Side-chain changes in a minibinder against a Delftia protein domain

The target was the replication region DNA-binding N-terminal domain from Delftia.

Target sequence: MSRPDELSKQQEEASQKNDESIIEAFKKLEAEVGPGRRLPTVETVASMSGVARNTVRNRDWALKRLKHIKEAYKAARVGKDIAAGAESQPTPAQLVTALQEQVDGLLRQNAMLYEEVLYLRKLVATKDLELDELRSSRELSGNVRYLR

Starting binder sequence: SFEKERKKKLKKIAKVSGDPEKIAKLKAKTLKFIALIQEEIQEVKEEIAESDNSEEAIELLEDLEEDLEIEEEVLNILAN

Predicted structure:
């Protein structure tokens, strides 16, 4: 037997569990560097977190975080392509230029990741405050309802 | 998984049947999903072209095309 408040509670708890799983998947994906780095797609995040792909697509915050990972992946791939070209014995000047471009790409990636970390910290703090408010409100509501 | 997701979408359409506001919201959401899936399809195709015979990327492309087929079916149903 399901009552409206029990169903709403179960739906909220399931959504929070999904969010936690997706966040853990992002932490792992963001920590991956070098060869064997997984392709940063909604499917990758969904597979790592054990949720459906559309569950990830329903979360604007997840899509935004994934976009930054995709930008970093693309920048790292450009650096890899330059290194592969270096095997054809470039001149010292060509090597310096390629390394400078790689450094520039990594600096952009670092700056973008830093900005996203700051944004996500603010978002987590906001969500923590919202959860604390909801827990306090639910405790008061539950006590009133129970006294019947 | 393809048929499970398709059935889930058909149930959602049935739940909103007769409510024009909910139908419009589902249409907008479906259009958003189509755009997202098409963008990832393009990204995966670029990965396949740059990586020599990546089995993981090819399988991912197949999954994305299945996702797109489902969302396009939903949009077609809602347009009628």
């Amino acid at each position: 037997m399901s009552r409206p408040d029990e169903l709403s509670k179960q739906q909220e708890e399931a959504s929070q569990k999904n969010d936690e799983s997706i966040i853990e998947a992002f932490k792992k994906l963001e920590a991956e560097v070098g060869p064997g780095r997984r392709l940063p797609t909604v499917e990758t995040v969904a597979s790592m977190s054990g949720v459906a792909r559309n569950t990830v697509r329903n979360r604007d915050w997840a899509l935004k975080r994934l976009k930054h990972i995709k930008e970093a992946y693309k920048a790292a791939r450009v650096g890899k392509d330059i290194a592969a070209g270096a095997e054809s014995q470039p001149t010292p000047a060509q090597l310096v230029t390629a390394l400078q471009e790689q450094v520039d790409g990594l600096l952009r990636q670092n700056a973008m990741l830093y900005e996203e970390v700051l944004y996500l910290r603010k978002l987590v703090a906001t969500k923590d405050l919202e959860l604390d408010e909801l827990r306090s409100s639910r405790e008061l509501s539950g006590n009133v309802r129970y006294l019947r | 998984s393809f048929e499970k997701e398709r059935k889930k979408k058909l149930k959602k359409i049935a739940k909103v049947s007769g409510d024009p506001e909910k139908i419009a919201k589902l249409k907008a959401k479906t259009l958003k999903f189509i755009a997202l899936i098409q963008e990832e399809i393009q990204e995966v195709k670029e990965e396949i072209a740059e990586s020599d015979n990546s089995e993981e990327a090819i399988e991912l492309l197949e999954d994305l095309e299945e996702d797109l087929e489902i969302e396009e079916e939903v949009l077609n149903i809602l347009a009628n």

Nothing was measured in the laboratory, and every structure and outcome below was computed.

The first round combined L36S in the binder's second helix with D67E in its third. L36 had rested against target R57 and L63, while D67 formed salt bridges with target R53 and R57. The sequence containing both changes was predicted to bind more loosely and was set aside. E67 kept the salt bridges, and S36 hydrogen-bonded to R57 but no longer reached L63. Lost hydrophobic contact may have mattered, although neither change could be blamed individually.

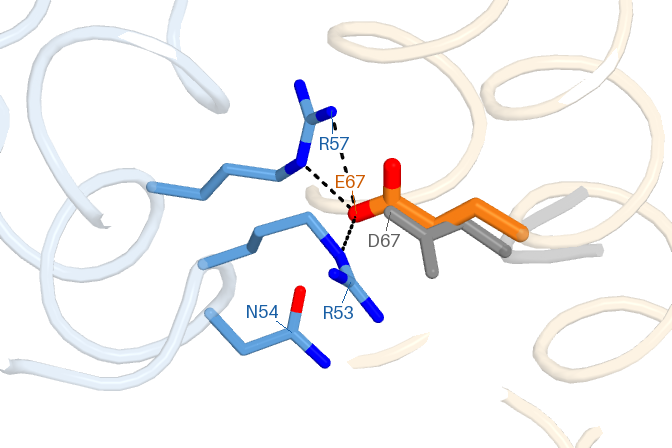
D67E near target R53, N54 and R57, with the old side chain in gray, the new one in orange and target residues in blue. The close-ups each come from a single predicted structure, whose polar contacts are dashed; the discussion ignores those that don't recur across predictions.

The second round paired E43S in the second helix with L64I in the third. Binder E43 had formed a salt bridge with target K70, and L64 had only grazed target R57. In the model, this variant engaged the target less strongly than the working design, still the starting sequence. Neither new residue held a steady contact, and hydrogen bonds to target N58 and Y73 disappeared. Serine may have been too short to reach K70.

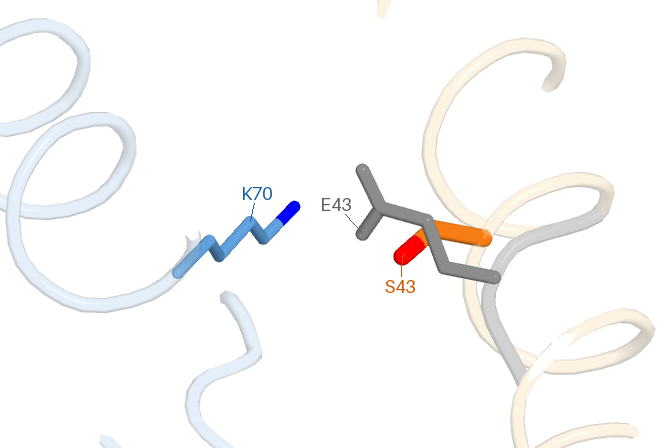
E43S beside target K70.

The third round made L36N alone, replacing the leucine that lay against target R57 and L63. Predicted binding stayed about where it was, and the change was not kept. Asparagine hydrogen-bonded to R57 but gave up L63, so a polar gain may have offset a hydrophobic loss.

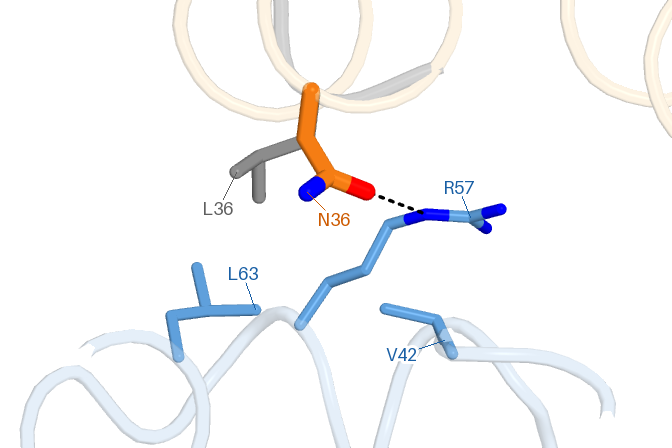
L36N, superimposed, with target V42, R57 and L63.

The fourth round introduced E40S and E47M, both in the second helix. E40 had touched target T41 and V42, hydrogen-bonded to the V42 backbone and formed a salt bridge with K70. E47 had contacted target L39, Y73 and R77. The computed result was a large loss in affinity, and the pair was dropped. The binder could not be placed reliably, perhaps because two acidic partners for a basic surface had been removed together.

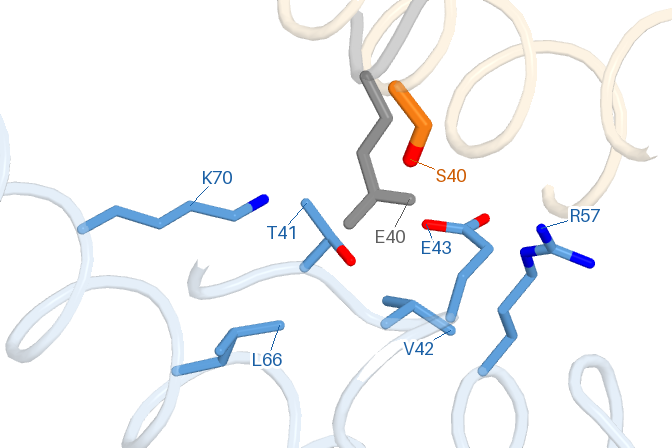
E40S among target T41, V42, R57 and K70.

The fifth round combined E43F with L60K. Binder E43 had paired with target K70, and L60, in the third helix, had lain against target T41 and the target's own E43. The sequence containing these changes was predicted to bind more tightly and became the working design. F43 nestled between target loop residues L39, P40 and T41 and helical K70 and K74, a site where a ring can cover both the loop and the hydrocarbon stems of the lysines. K60 formed a salt bridge with target E43, and binder E46 gained one with K74. Either change could have supplied the gain.

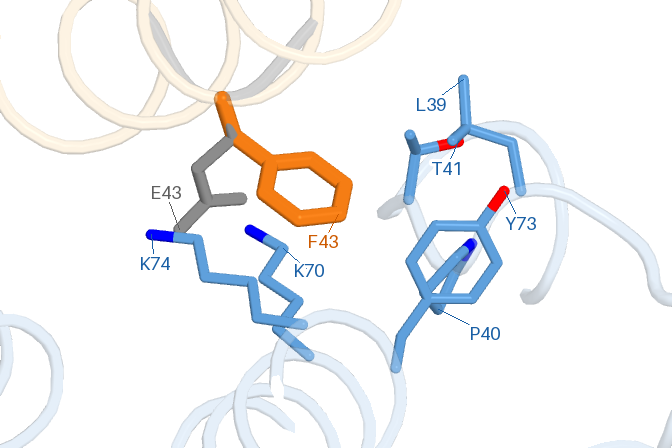
E43F, superimposed, with target L39, P40, T41, K70 and K74.

In the sixth round, F43L replaced the ring lying between that loop and the two lysines. The variant was modelled as engaging the target about as strongly as the working design, which stayed in place. Leucine retained only target L39 and K70, but the binder shifted and its E39 formed salt bridges with K70 and K74. A smaller hydrophobic residue thus seemed tolerable, possibly helped by these new pairings.

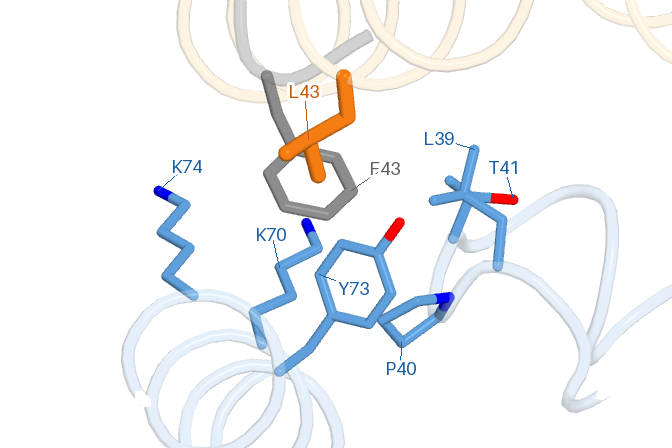
F43L beside target L39, P40, T41, K70 and K74.

The seventh round joined F43M to E71P. F43 had occupied the same loop-side site, and E71, in the third helix, had hydrogen-bonded to target N54. Predicted binding became far worse, with no dependable arrangement of the complex, and the pair was rejected. Proline lacks the backbone hydrogen that a helix needs, making it the likelier cause given that leucine had been tolerated at position 43, but the changes were not separated.

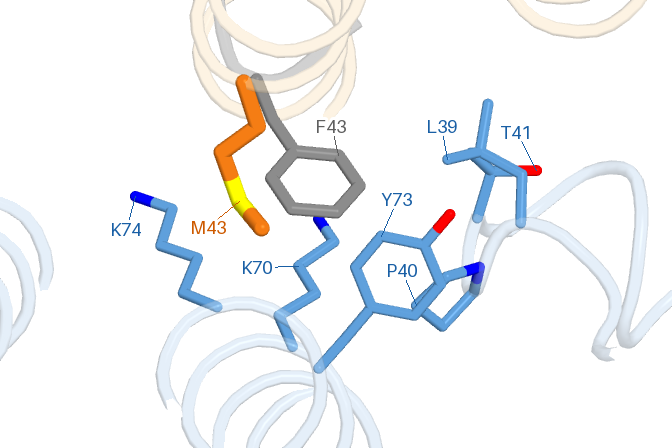
F43M, superimposed, with target L39, P40, T41, K70 and K74.

The eighth round made E56Y in the third helix, where the glutamate had brushed target loop residues R38 and L39. The prediction was a loss in affinity, so E56 remained. Tyrosine settled against L39 and the binder shifted. The added contact did not explain the loss, although giving up a negative charge near R38 might have contributed.

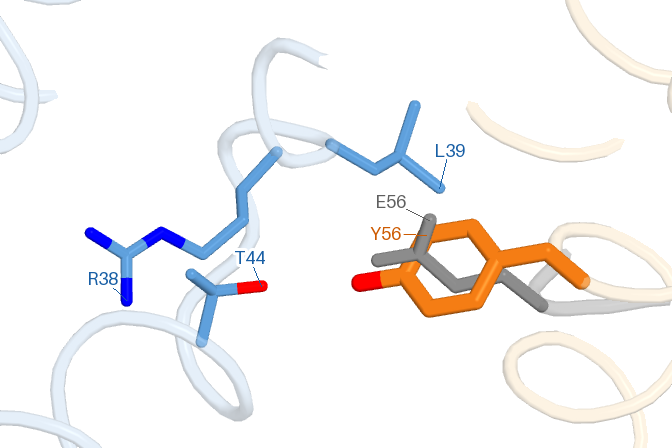
E56Y near target R38, L39 and T44.

The ninth round combined E40Y and F43S. E40 had linked the target's V42 backbone and K70, with F43 covering the adjacent loop and lysines. The sequence containing both was predicted to bind far more loosely and was discarded. No trustworthy complex emerged, plausibly because neighboring turns of the second helix had lost a charged anchor and a hydrophobic contact at once.

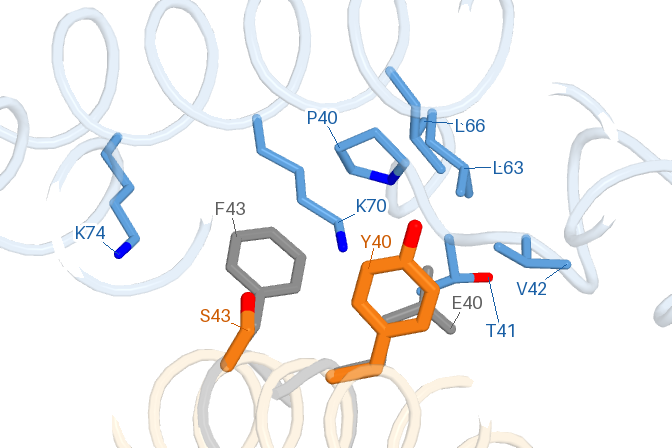
E40Y and F43S, superimposed, with target P40, T41, V42, K70 and K74.

The tenth round introduced K29D and E39Y in the second helix. K29 had lightly touched target N58, and E39 had no lasting contact. This variant was computed to engage the target less strongly than the working design and went no further. D29 held no steady contact, and Y39 merely skimmed target K70. Such marginal contacts left the loss unexplained.

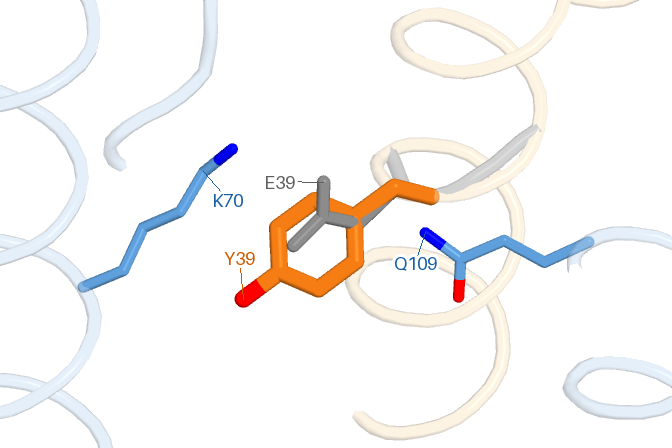
E39Y, superimposed, with target K70 and Q109.

In the eleventh round, E47A removed a side chain that lay against target L39 and Y73 and formed a salt bridge with R77. Predicted binding stayed roughly level, and E47 was retained. Alanine scarcely reached L39 and R77, but the binder shifted, letting its D52 hydrogen-bond to target Y73 and its N53 to the backbone of target R37. These contacts may have compensated. The result also pointed toward E40S as the more damaging change in the fourth round, albeit in a different background.

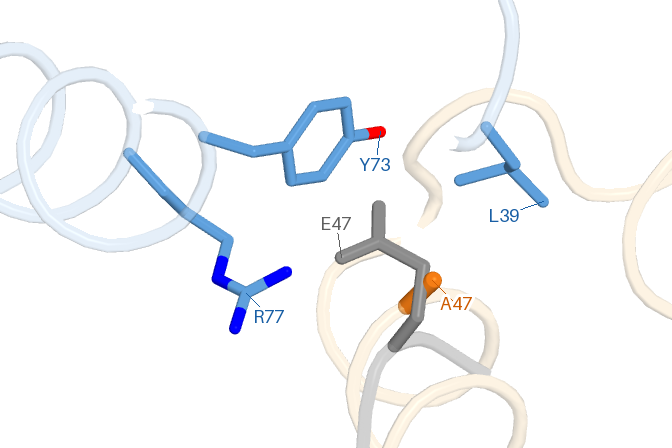
E47A facing target L39, Y73 and R77.

The twelfth round made K29Q, at the lysine in slight contact with target N58. The prediction showed no real difference in affinity, and K29 stayed. Glutamine hydrogen-bonded to N58 as the binder shifted, suggesting that this bond was worth little overall.

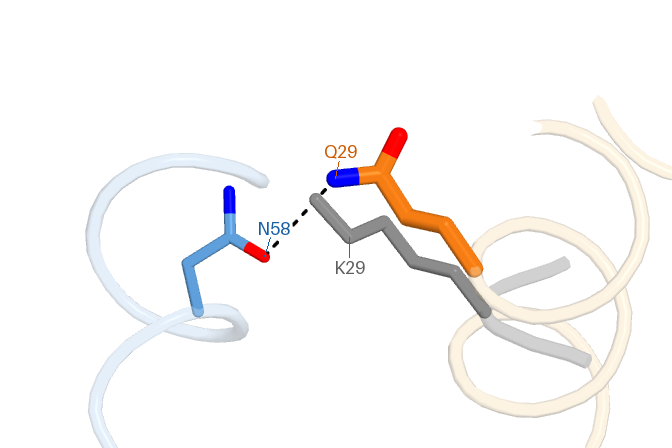
K29Q beside target N58.

The thirteenth round paired A24L with E39D, at two second-helix positions without steady target contact. The sequence containing them was predicted to bind with essentially unchanged tightness and was not adopted. Neither replacement made a lasting contact, which probably accounted for the indifference.

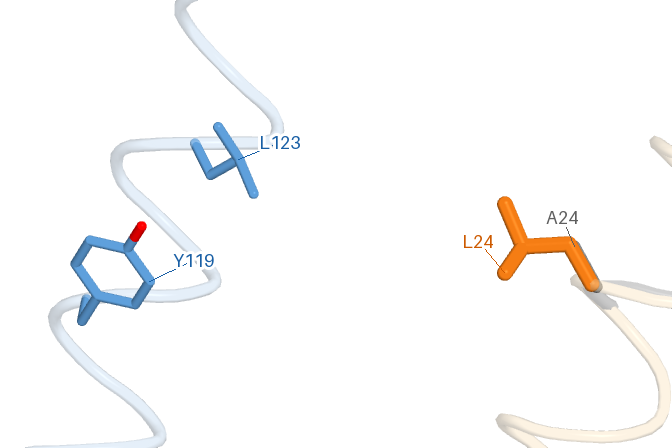
A24L with target Y119 and L123.

The fourteenth round combined A28L and E40Y. A28, in the second helix, had no stable contact, whereas E40 held target T41, V42 and K70. The variant was predicted to engage the target far less strongly than the working design and was abandoned. Its placement was again unreliable. E40Y was the likelier cause, since tyrosine is bulky and cannot replace the charge facing K70, though A28L was never tested alone.

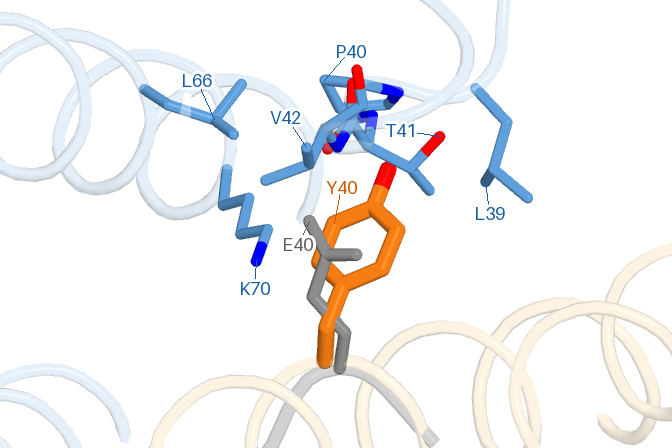
E40Y, superimposed, with target T41, V42, L66 and K70.

The fifteenth round returned to L36N, now alongside F43 and K60, where L36 touched only target L63. Predicted binding improved, and N36 entered the working design. Asparagine lay against both L63 and R57 and hydrogen-bonded to the arginine. Unlike in the third round, it added this bond without surrendering L63, which may explain why the same change fared differently in the two backgrounds.

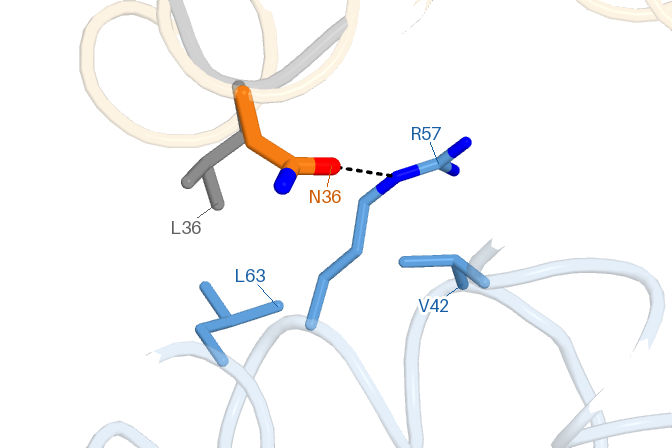
L36N, superimposed, among target V42, R57 and L63.

The sixteenth round made N36S and E40R. N36 had spanned target R57 and L63, and E40 had bridged the V42 backbone and K70. The model indicated a large loss in affinity, and neither change was kept. No credible binding arrangement was found. Arginine would bring a positive charge toward K70, a plausible source of repulsion, although the shorter serine could also have contributed.

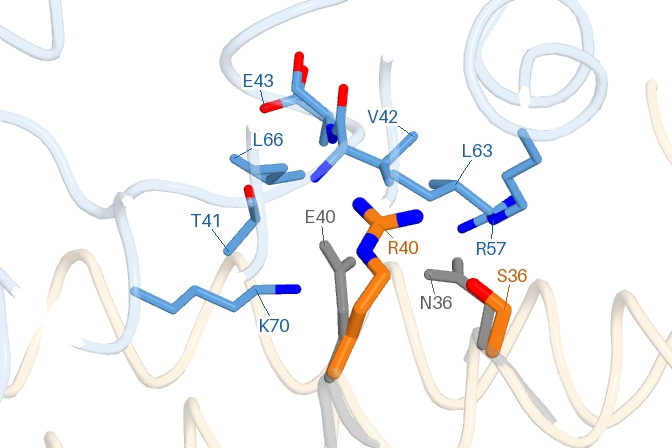
N36S and E40R, superimposed, with target V42, R57, L63 and K70.

In the seventeenth round, I37T altered a second-helix residue that rested on target R57. The sequence containing it was predicted to bind more loosely, so I37 remained. Threonine made only glancing contact with R57, and a new hydrogen bond from binder K60 to target T44 did not make up the difference. The larger, nonpolar isoleucine probably covered the arginine's stem better.

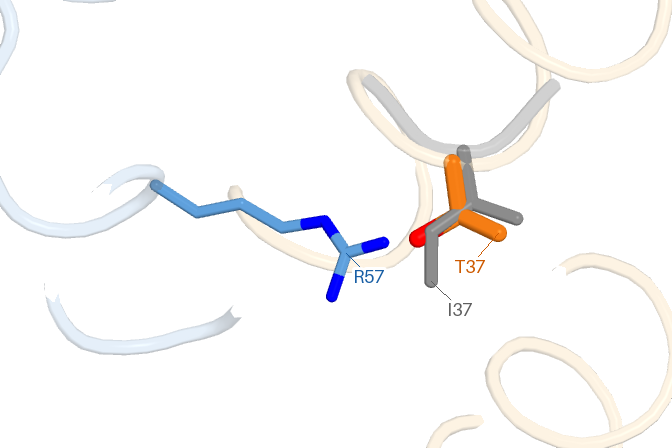
I37T beside target R57.

The eighteenth round made E40D, shortening the side chain that contacted target T41, V42 and K70. The variant was modelled as engaging the target less strongly than the working design and was not carried forward. Aspartate preserved the backbone hydrogen bond and the salt bridge but no longer lay snugly against V42 and K70. Charge therefore seemed sufficient to hold the binder in place, while glutamate's extra methylene improved the fit.

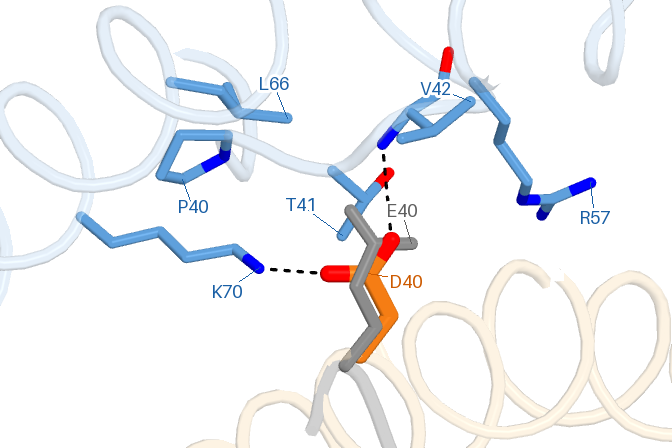
E40D among target T41, V42, L66 and K70.

The nineteenth round combined K60Y and D63Y in the third helix. K60 had formed a salt bridge with target E43, which binder D63 only just reached. Predicted binding got better, and both changes were kept. Y60 spread across target T41, E43 and R53 and hydrogen-bonded to the E43 backbone, while Y63 lightly met R53. Broader coverage by Y60 may have helped, as may removal of the like charge near target E43, but their shares were not separated.

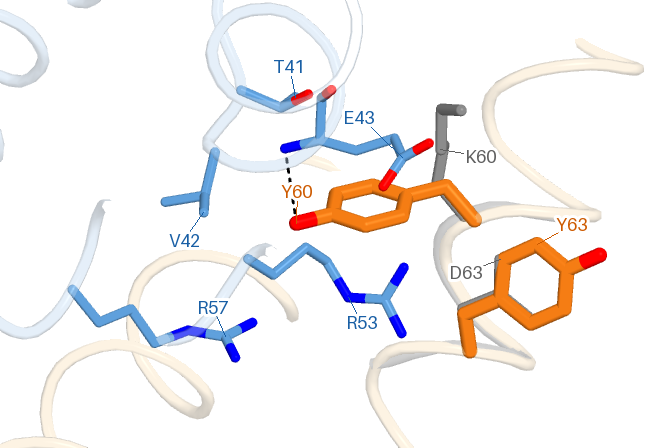
K60Y and D63Y, superimposed, with target T41, E43 and R53.

This last variant was the best overall. It differed from the start by L36N, E43F, L60Y and D63Y, had a confidently modelled interface and was predicted to bind far more strongly.

Final binder sequence: SFEKERKKKLKKIAKVSGDPEKIAKLKAKTLKFIANIQEEIQFVKEEIAESDNSEEAIEYLEYLEEDLEIEEEVLNILAN

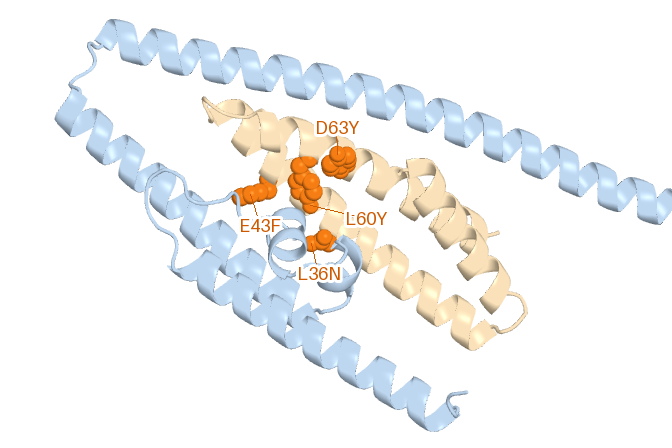
The final complex, with the target in pale blue, the binder in pale orange and side chains that differ from the start as orange spheres.

The predictions favored, above all, glutamate at binder position 40, reaching both the target's V42 backbone and K70. Aspartate was weaker, and every variant lacking an acid there fared far worse, though each carried a second change. Around this anchor they favored a hydrophobic residue, phenylalanine or leucine, at 43 beside the target's L39 to T41 loop, isoleucine at 37 against target R57, and asparagine at 36 when it could reach both R57 and L63. Tyrosines at 60 and 63, facing target T41, E43 and R53, were favored as a pair.

Binder F33 lay against target N54, R57 and N58, and K32, E46 and D67 supplied salt bridges, but none was tested alone. Positions 29 and 47 each tolerated a replacement. The predictions argued against shrinking residues 37 or 40, against tyrosine at 56 and, less certainly, against serine at 36 or 43 and proline in the third helix. Overall, they favored a binder that met this largely basic surface with well-placed acids and covered its exposed loop and long side chains with nonpolar or aromatic groups.